Engineer: The target is SufR, the iron-sulfur cluster biosynthesis transcriptional regulator from Cyanobacteriota.

Target sequence: MESTTGIVASSTTKEEILRYLVRRAGATAQEIAGDFEISAQAVRRHLKDLEEEGLVQFQMVRGGMGRPQHTYELTARGRSRLPAGYDRLAVGLLGSLLGTLPPEQAEQVLHKHWQDKGEAYARLLGAAPLGDRLARLAGLRREEGYVVAWQMGADGAGLYTEFNCAIARVAESFPGVCGHELTMFGAALPDCEVTRTHWTMGGDPRCGYRMVPR

Starting nanobody, numbered sequentially along the chain: QVQLVESGGGVVQPGRSLRLSCAASGSTSSIIMMGWYRQAPGKQRELVASIVTADGYTNYADSVKGRFTISRDNSKNTMYLQMNSLKPEDTAVYYCYAYTLEVLDDEWVLGNDYWGQGTQVTVSS

The predicted pose of the binder on its target:
């Protein structure tokens, strides 16, 4: 058996159309085609696919010629699918702050952020049995872009793994960010002891946790 | 300690369908996720689809959504990939993948990746 890792995503014309639409209040297929090296007919085909995926929607808007036109815009789901420039902004801001603050203060800021995030999860998870809370936590993390697998063990403990780091760009520049996710999960499950089983900075491409009720 | 055996690859014309199968054996109760990856000539291996054991959550690459369906028969420890409306771009070696977590001796947890040998899918006229 061979053990390998490596998932490479590539940009597509559909992703380029989504990025175009994030900067516009709406656009027709003709307007989009004007900025791309493809026909308006090809753009319409991509827009239909994106609409069927729930990523864009259209309205009929009357143009100056009396014939209505489809004006396409992103749905909320479409906006959440874009790799946003916010990860570059976040890395730049963290770099400036961490380069200015003494290391102890920088650590306190990161700890507070992740603690607060975990406490917010705890409020959303409620007091249900651990298995139900893990299913719900997996759903919340999946909405944030994580690929999550989990399982209840025979001993009543939870095993929880994230296969990608949605903030990988941030983690590459600031490895302590991955360390603070343990803090976040501990706060999310205050009735559990949460320990790390494996993580990206330890050579594994994934981050794993064991969650044992107290 | 998991063995994965793929089957179902072949040569097909565009627009046709194939169904890949992956039979898992060994310590299969420790599998928490299975999936299919593919590697086209000159490209890196990429995720096609995955399925989580505990809740059945599926994930798909954008290029195959709506055309491919991953499923698992837990009673047979077999995972399937139904590939419909095949395109020349789907030509690749397809690998079965499994990720396991095993609790060793009270507190230790071991995570492992397992890969099949791969099965060729070729879509051409």
């Amino acid at each position: 058996m061979e053990s390998t890792t490596g998932i490479v995503a590539s940009s597509t014309t559909k992703e380029e159309i989504l990025r175009y639409l994030v900067r516009r209040a709406g656009a027709t297929a003709q307007e989009i085609a004007g900025d791309f090296e493809i026909s308006a007919q090809a753009v319409r085909r991509h827009l239909k696919d994106l609409e069927e995926e729930g990523l864009v929607q259209f309205q009929m808007v009357r143009g100056g010629m009396g014939r209505p036109q489809h004006t396409y815009e992103l749905t909320a789901r479409g906006r959440s699918r874009l790799p946003a420039g916010y990860d570059r902004l976040a890395v730049g801001l963290l770099g400036s702050l961490l380069g200015t603050l003494p290391p102890e203060q920088a650590e306190q800021v990161l700890h507070k952020h992740w603690q607060d995030k975990g406490e917010a999860y705890a409020r959303l998870l409620g007091a249900a049995p651990l298995g139900d809370r893990l299913a719900r936590l997996a759903g919340l993390r999946r909405e944030e872009g994580y690929v999550v697998a989990w399982q209840m063990g025979a001993d009543g403990a939870g095993l929880y793994t994230e296969f990608n780091c949605a903030i990988a760009r941030v983690a590459e520049s600031f490895p302590g960010v991955c360390g603070h996710e343990l803090t976040m999960f501990g706060a999310a499950l205050p009735d559990c002891e949460v320990t790390r089983t494996h993580w990206t900075m330890g050579g594994d491409p994934r981050c794993g946790y064991r969650m044992v009720p107290r | 300690q998991v063995q994965l055996v793929e089957s179902g690859g072949g040569v097909v014309q565009p627009g046709r369908s194939l169904r890949l199968s992956c039979a898992a054996s060994g310590s299969t109760s420790s599998i928490i996720m299975m999936g299919w990856y593919r590697q086209a000539p000159g490209k890196q291996r990429e995720l096609v689809a995955s399925i989580v054991t505990a809740d059945g959550y599926t994930n798909y690459a954008d290029s195959v959504k709506g055309r491919f369906t991953i499923s698992r028969d837990n009673s047979k420890n077999t995972m399937y990939l139904q590939m419909n409306s095949l395109k020349p771009e789907d030509t690749a070696v397809y690998y079965c993948y499994a990720y396991t977590l095993e609790v060793l001796d009270d507190e230790w947890v071991l995570g492992n990746d397992y890969w099949g040998q791969g099965t060729q899918v070729t879509v051409s006229s």

Analyst: All structures and binding outcomes here are predicted from models of the complex, not measured.

Engineer: The first trial is Ile32 to Val in the binder's CDR1. The isoleucine rests against the target's Ala149 and Gln151. What happens?

Analyst: The mutation is predicted to be harmless, with no gain, so the starting design remains the baseline. Valine keeps Gln151 but loses Ala149. The binder's Met33 picks up that contact and its Tyr99 gains a hydrogen bond to the target's Thr161, which may offset the loss.

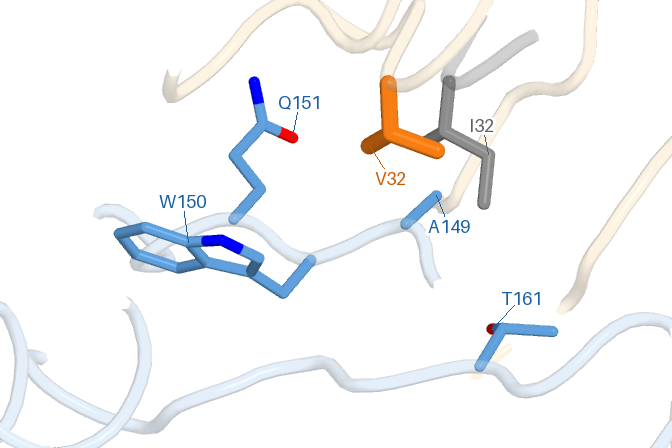
Ile32 to Val near the target's Ala149, Trp150, Gln151 and Thr161, with the old side chain gray, the new one orange and target residues blue. Here and below, any dashes link polar atoms that lie close in one sampled model; only those that persist from model to model count as bonds in the text.

Engineer: What about Tyr57 to Phe in CDR2? The tyrosine lies against Arg142, on a target helix.

Analyst: The modelled interaction is about as strong as before, and the baseline stays. The pose shifts, but phenylalanine still meets Arg142, suggesting that the hydroxyl is dispensable.

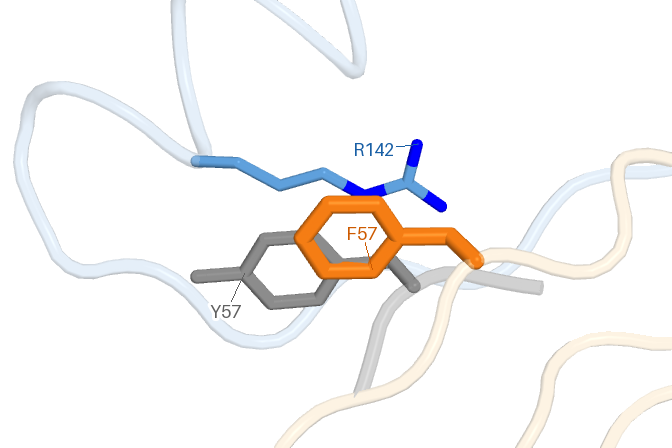
Tyr57 to Phe beside the target's Arg142.

Engineer: Next come Tyr99 to Phe and Val109 to Asp, both in CDR3. Tyr99 touches the target's Thr161, Phe163 and Arg206 and hydrogen-bonds to His198. Val109 touches the target's Leu159 and Thr197.

Analyst: This variant is predicted to bind more weakly and is dropped. It has no reliable placement on the target. Losing the hydroxyl's hydrogen bond could hurt, as could putting a charge beside Leu159, but this trial cannot separate them.

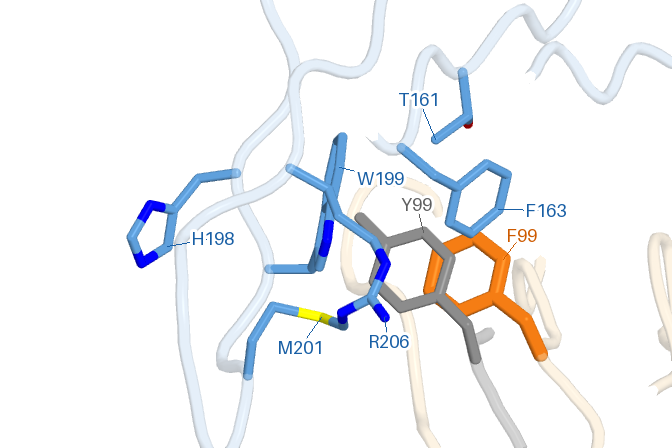
Tyr99 to Phe, with target residues including Thr161, Phe163, His198 and Arg206.

Engineer: Asp113 in CDR3 forms a salt bridge with the target's Arg206. How does Asp113 to Leu fare?

Analyst: It is predicted to be harmful, so aspartate stays. The model cannot settle on a binding arrangement. Leucine is similar in size but uncharged, so the missing salt bridge is the likely cause.

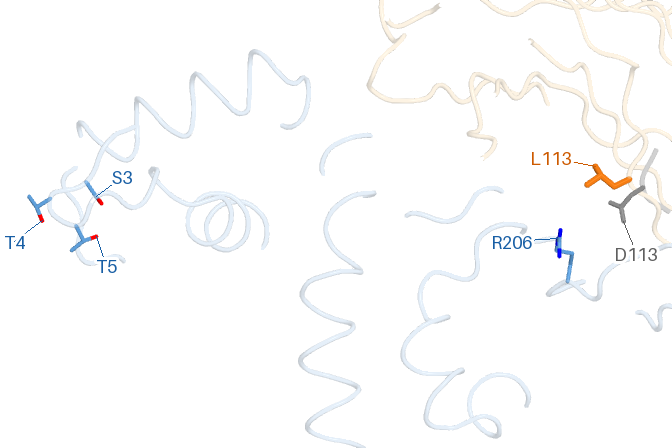
Asp113 to Leu, with the target's Arg206, Ser3, Thr4 and Thr5.

Engineer: The binder's Tyr97, at the base of CDR3, hydrogen-bonds to that same Arg206. What does Tyr97 to Arg do?

Analyst: The modelled interaction gets much weaker, and the mutation is discarded. No dependable pose emerges. Arginine would replace a hydrogen-bond partner with a like charge, probably repelling Arg206, though losing the ring could matter too.

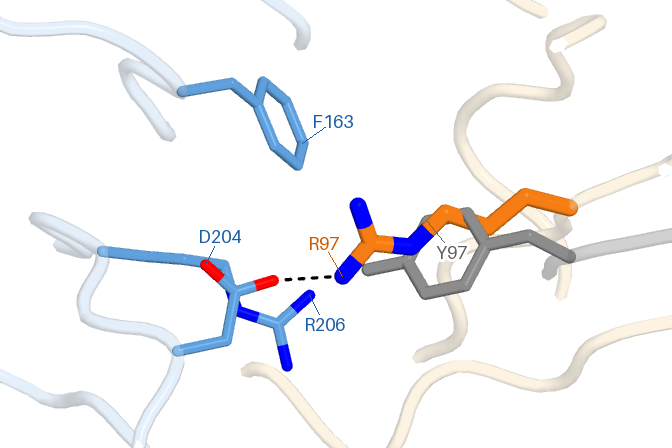
Tyr97 to Arg near the target's Phe163, Asp204 and Arg206.

Engineer: Now take Thr53 to Asn in CDR2 with Tyr114 to Leu in CDR3. Thr53 only grazes the target's Gln151, and Tyr114 has no lasting contact.

Analyst: Predicted binding hardly changes, and neither mutation is kept. Asn53 also just brushes Gln151, while Leu114 finds no steady partner. The binder shifts and its Val109 leaves the target's Leu159, at no evident cost. Both mutated positions seem peripheral.

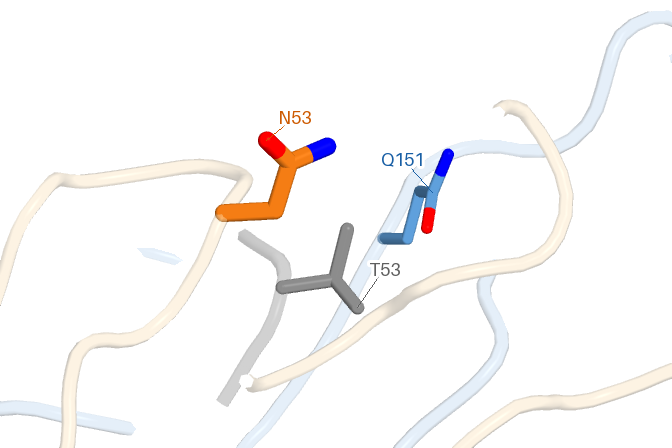
Thr53 to Asn beside the target's Gln151.

Engineer: And Glu107 to Asp with Tyr114 to Phe, both in CDR3? Glu107 scarcely reaches the target's Arg210, and Tyr114 has no stable contact.

Analyst: The pair is predicted to be harmless but no better, leaving the baseline unchanged. In a shifted pose, Asp107 sits against Arg210 and forms a salt bridge, while Phe114 stays unengaged. A new salt bridge need not pay, perhaps because both charges already interact well with water.

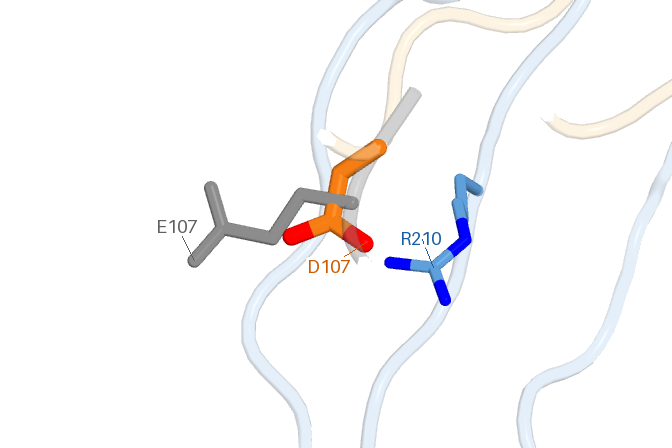
Glu107 to Asp beside the target's Arg210.

Engineer: Back in CDR1, what about Ile32 to Leu, replacing the side chain that touches the target's Ala149 and Gln151?

Analyst: That design is predicted to bind more tightly and becomes the baseline. Leucine keeps those contacts and also reaches the target's Trp150 and Leu159. As the pose adjusts, the binder's Tyr99 gains a hydrogen bond to Thr161 and its Val109 loses Leu159. Leucine branches farther from the backbone than isoleucine, which probably fits these target strands better. The Thr161 bond is a less likely explanation, since it also appears with valine.

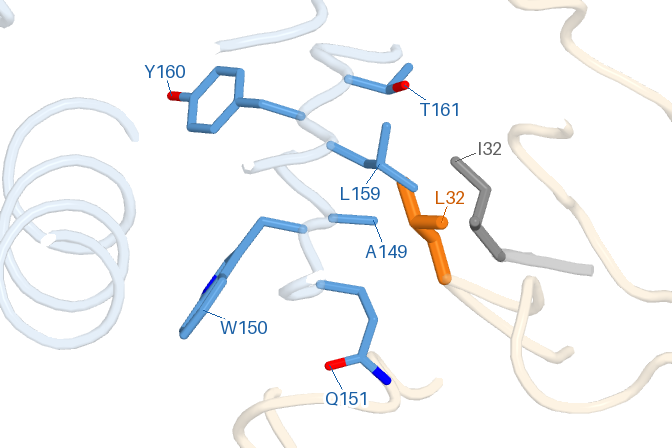
Ile32 to Leu, with target residues including Ala149, Trp150, Gln151 and Leu159.

Engineer: With Leu32 in place, the next mutation is Tyr57 to Trp, at the CDR2 contact with the target's Arg142.

Analyst: It makes little difference to the modelled interaction and is not adopted here. The pose moves, and the larger ring touches the target's Val147 as well as Arg142. There seems to be room for tryptophan, without a clear reward.

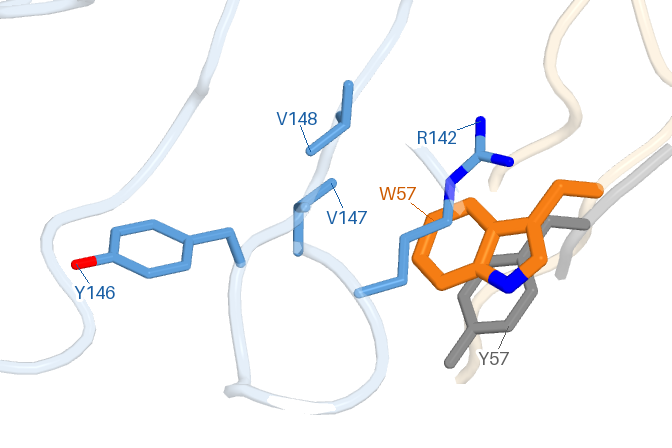
Tyr57 to Trp near the target's Arg142, Tyr146, Val147 and Val148.

Engineer: What if Leu32 to Trp comes with Tyr57 to Asp? Leu32 contacts the target's Ala149, Trp150, Gln151 and Leu159, and Tyr57 lies on Arg142.

Analyst: Together they are predicted to be very harmful, and the baseline stands. The model finds no convincing complex. Tryptophan may be too bulky for leucine's place, and aspartate gives up the ring against Arg142 despite offering an opposite charge. Either or both could be responsible.

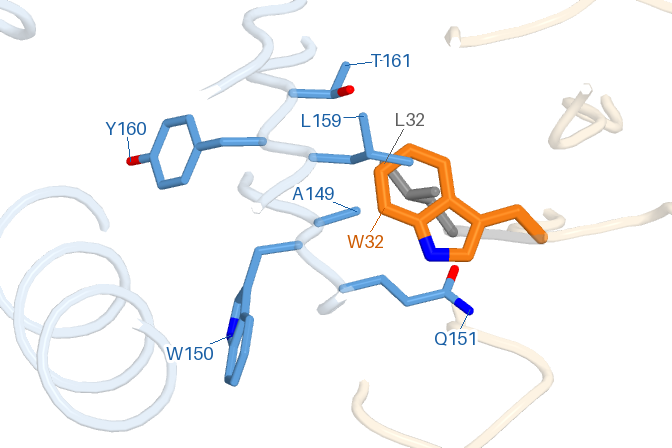
Leu32 to Trp, with target residues including Ala149, Trp150, Gln151 and Leu159.

Engineer: Then there is Leu32 to Lys with Tyr97 to Phe. That changes the same CDR1 contact and the tyrosine that hydrogen-bonds to the target's Arg206.

Analyst: The variant is expected to bind far more weakly, so both mutations are left behind. Its placement is uncertain. Lysine would bring a charge into a largely nonpolar spot, and phenylalanine cannot make the hydroxyl's bond, but their effects are not isolated.

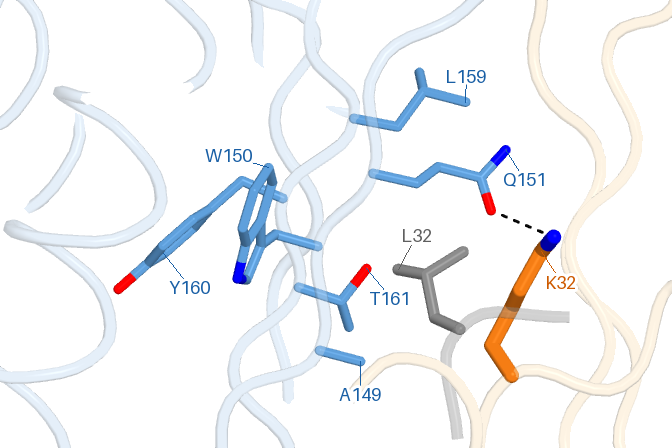
Leu32 to Lys, with target residues including Ala149, Trp150, Gln151 and Leu159.

Engineer: Leu101 in CDR3 leans on the target's Leu159. What comes of Leu101 to Met?

Analyst: The modelled interaction gets stronger, and Met101 joins Leu32 in the baseline. Methionine holds on to Leu159 and extends to the target's Tyr160, Thr197 and Gly208. The binder's Ile31 also gains a backbone hydrogen bond to Gln151. A longer, flexible, unbranched side chain can probably follow the surface of these strands where leucine cannot.

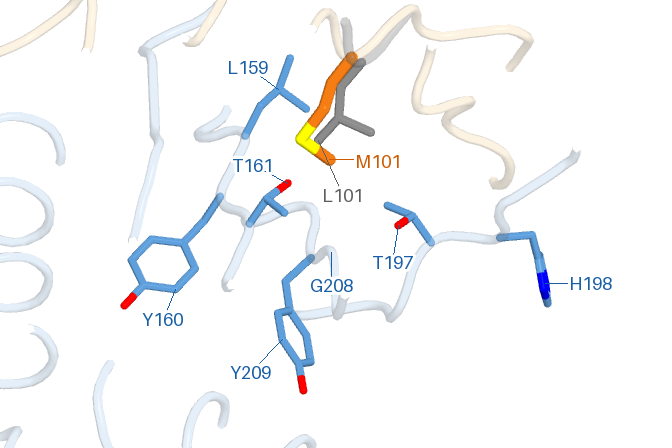
Leu101 to Met, with target residues including Leu159, Tyr160, Thr197 and Gly208.

Engineer: On that baseline, consider Tyr57 to Trp with Asn112 to Leu in CDR3. Tyr57 touches the target's Arg142, while Asn112 has no consistent contact.

Analyst: The combination is predicted to be helpful, and both mutations are carried forward. The pose shifts, Trp57 spans Arg142 and Val147, and Leu112 has no steady contact either. The contacts don't explain the gain, since tryptophan makes the same ones without benefit on the earlier baseline. Leu112 might influence the loop's shape, or Trp57 might do better alongside Met101, so neither gets the credit alone.

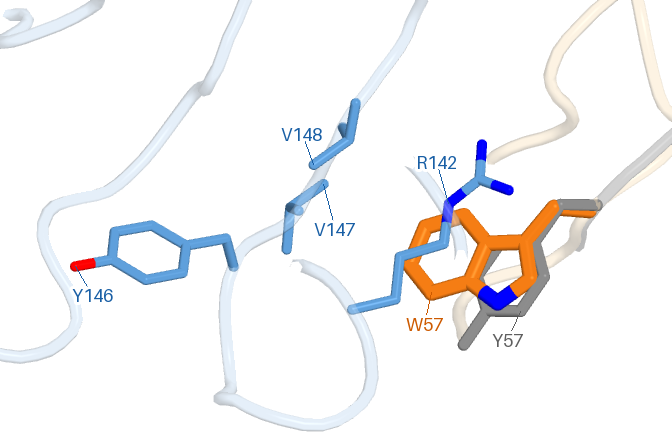
Tyr57 to Trp, with the target's Arg142, Tyr146, Val147 and Val148.

Engineer: How about Tyr99 to Gly with Asp113 to Leu? Tyr99 now hydrogen-bonds to the target's Thr161 and His198 and lies against Phe163 and Arg206. Asp113 pairs with Arg206.

Analyst: Predicted binding is much weaker, and the baseline is retained. The binder repositions, with Leu113 against the target's Met201 and Gly99 only skimming it. The binder's Val103 meets Leu159, and its Glu107 and Trp108 engage His198. However, Leu32 loses Gln151 and Leu159, and Ile31 loses its backbone bond. The new contacts apparently cannot replace the ring, hydrogen bonds and salt bridge that held the earlier pose.

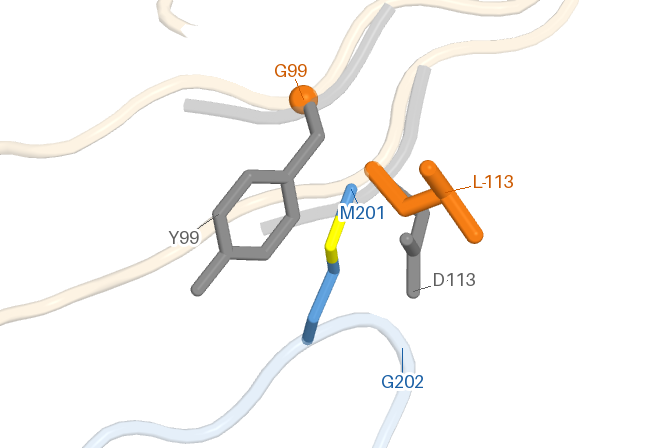
Tyr99 to Gly and Asp113 to Leu near the target's Met201 and Gly202, with the old binder laid onto the new pose.

Engineer: Asp55 in CDR2 makes a salt bridge with the target's Arg142, and both touches and hydrogen-bonds to Trp150. What is the outcome of Asp55 to Gly?

Analyst: This one is predicted to be very harmful, so Asp55 remains. No trustworthy pose is found. Glycine removes the side chain linking the binder to both a target helix and a strand, and may also loosen the loop. Asp55 looks like an anchor.

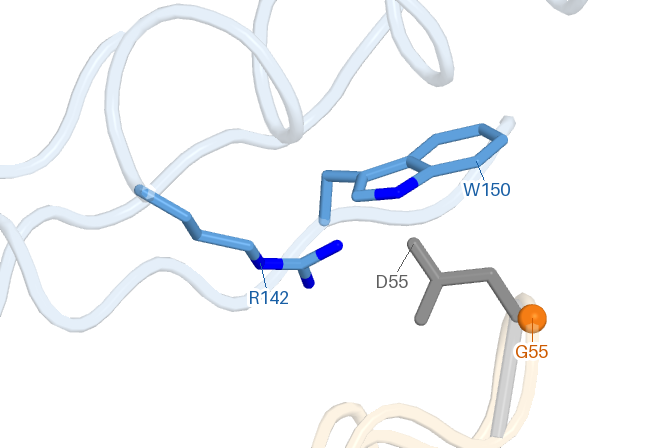
Asp55 to Gly beside the target's Arg142 and Trp150, with the variant laid onto the earlier design's pose.

Engineer: What about Leu32 to Phe by itself? The leucine sits among the target's Ala149, Trp150, Gln151 and Leu159.

Analyst: The modelled interaction becomes far weaker, and leucine is kept. Phenylalanine retains the other contacts but loses Ala149, and the pose moves. The binder's Val109 regains Leu159, but Ile31 loses its bond to Gln151, Tyr99 its bond to His198, and Met101 its contact with Tyr160. The rigid ring seems to push the binder out of alignment, which would also fit the result for the pair containing Trp32.

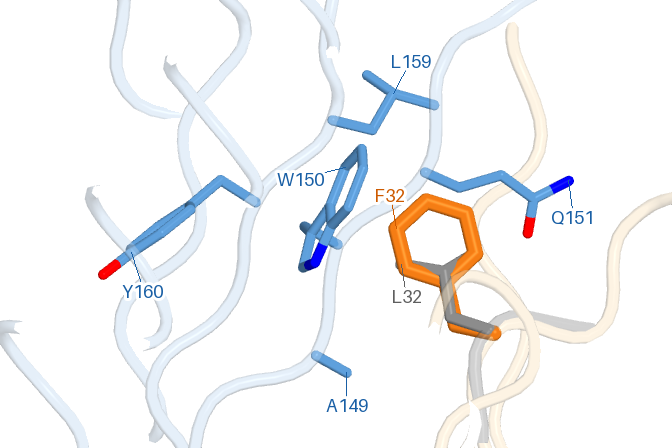
Leu32 to Phe, with target residues including Ala149, Trp150, Gln151 and Leu159, and the old binder laid onto the new pose.

Engineer: And Tyr99 to Phe alone? The tyrosine bonds to the target's Thr161 and His198 and rests on Thr161, Phe163 and Arg206.

Analyst: The mutant is predicted to bind more weakly, so tyrosine stays. In a shifted pose the ring keeps its packing partners, but the hydrogen bonds are gone. That points to the hydroxyl as important, consistent with the paired trials that replace Tyr99.

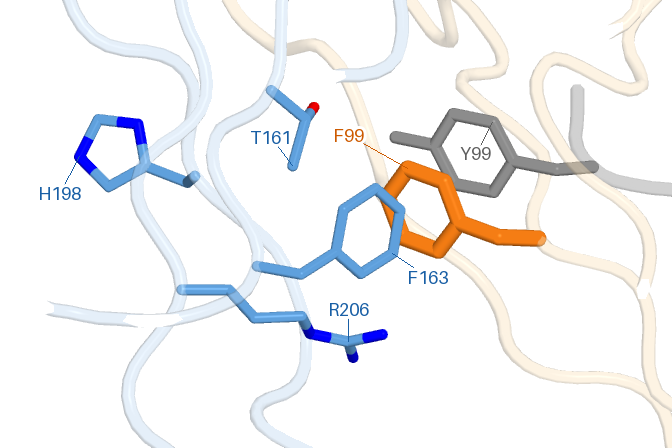
Tyr99 to Phe among the target's Thr161, Phe163, His198 and Arg206.

Engineer: Val109 in CDR3 now touches the target's Thr197. What does Val109 to Gly do?

Analyst: It is predicted to be harmless, without improving on the baseline. Glycine forms a backbone-to-backbone hydrogen bond with Thr197, while the binder's Met101 touches Gly208 and its Val103 touches Arg210. These contacts may compensate, or the valine side chain may simply contribute little.

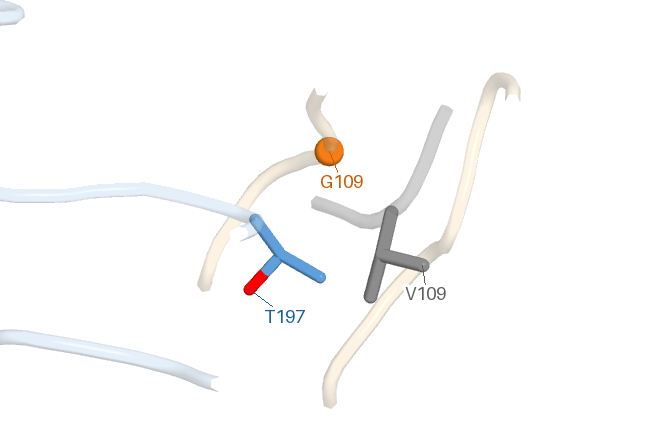
Val109 to Gly beside the target's Thr197, with the old binder laid onto the new pose.

Engineer: Which design is best overall?

Analyst: The one carrying Ile32 to Leu, Tyr57 to Trp, Leu101 to Met and Asn112 to Leu. It is predicted to bind far more tightly than the starting design, with a confidently modelled interface.

Final sequence: QVQLVESGGGVVQPGRSLRLSCAASGSTSSILMMGWYRQAPGKQRELVASIVTADGWTNYADSVKGRFTISRDNSKNTMYLQMNSLKPEDTAVYYCYAYTMEVLDDEWVLGLDYWGQGTQVTVSS

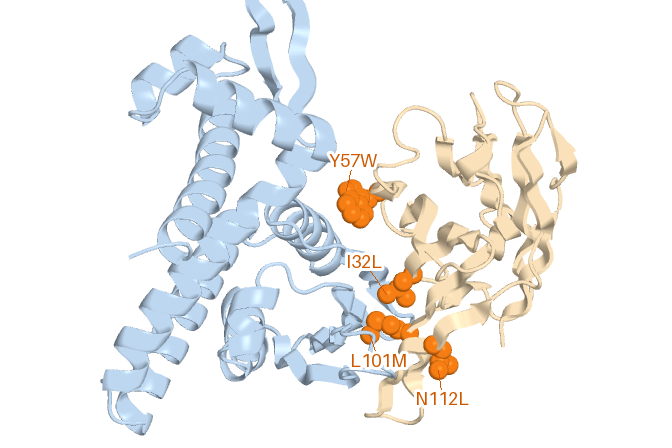
The whole final complex, with the target pale blue, the binder pale orange and the side chains that differ from the start as orange spheres.

Engineer: So what does this target want from a binder?

Analyst: The predictions favor well-fitted nonpolar side chains on the target's strands: leucine at binder position 32, against Ala149, Trp150, Gln151 and Leu159, and methionine at 101, reaching Leu159, Tyr160 and Thr197. Around them they favor specific polar partners: Asp55 for the target's Arg142 and Trp150, Asp113 for Arg206, and Tyr99, whose hydroxyl bonds to Thr161 and His198. Binder position 57 accepts different aromatic rings against Arg142, with tryptophan favored only in the design that also has Met101 and Leu112. Positions 53, 107, 109 and 114 tolerate some changes without gaining from them.

The predictions argue against a bulky ring at 32, arginine at 97 near the target's Arg206, and removing either anchoring aspartate or the Tyr99 hydroxyl. A charge at 32 and aspartate at 57 or 109 are also suspect, though each appears only alongside another mutation.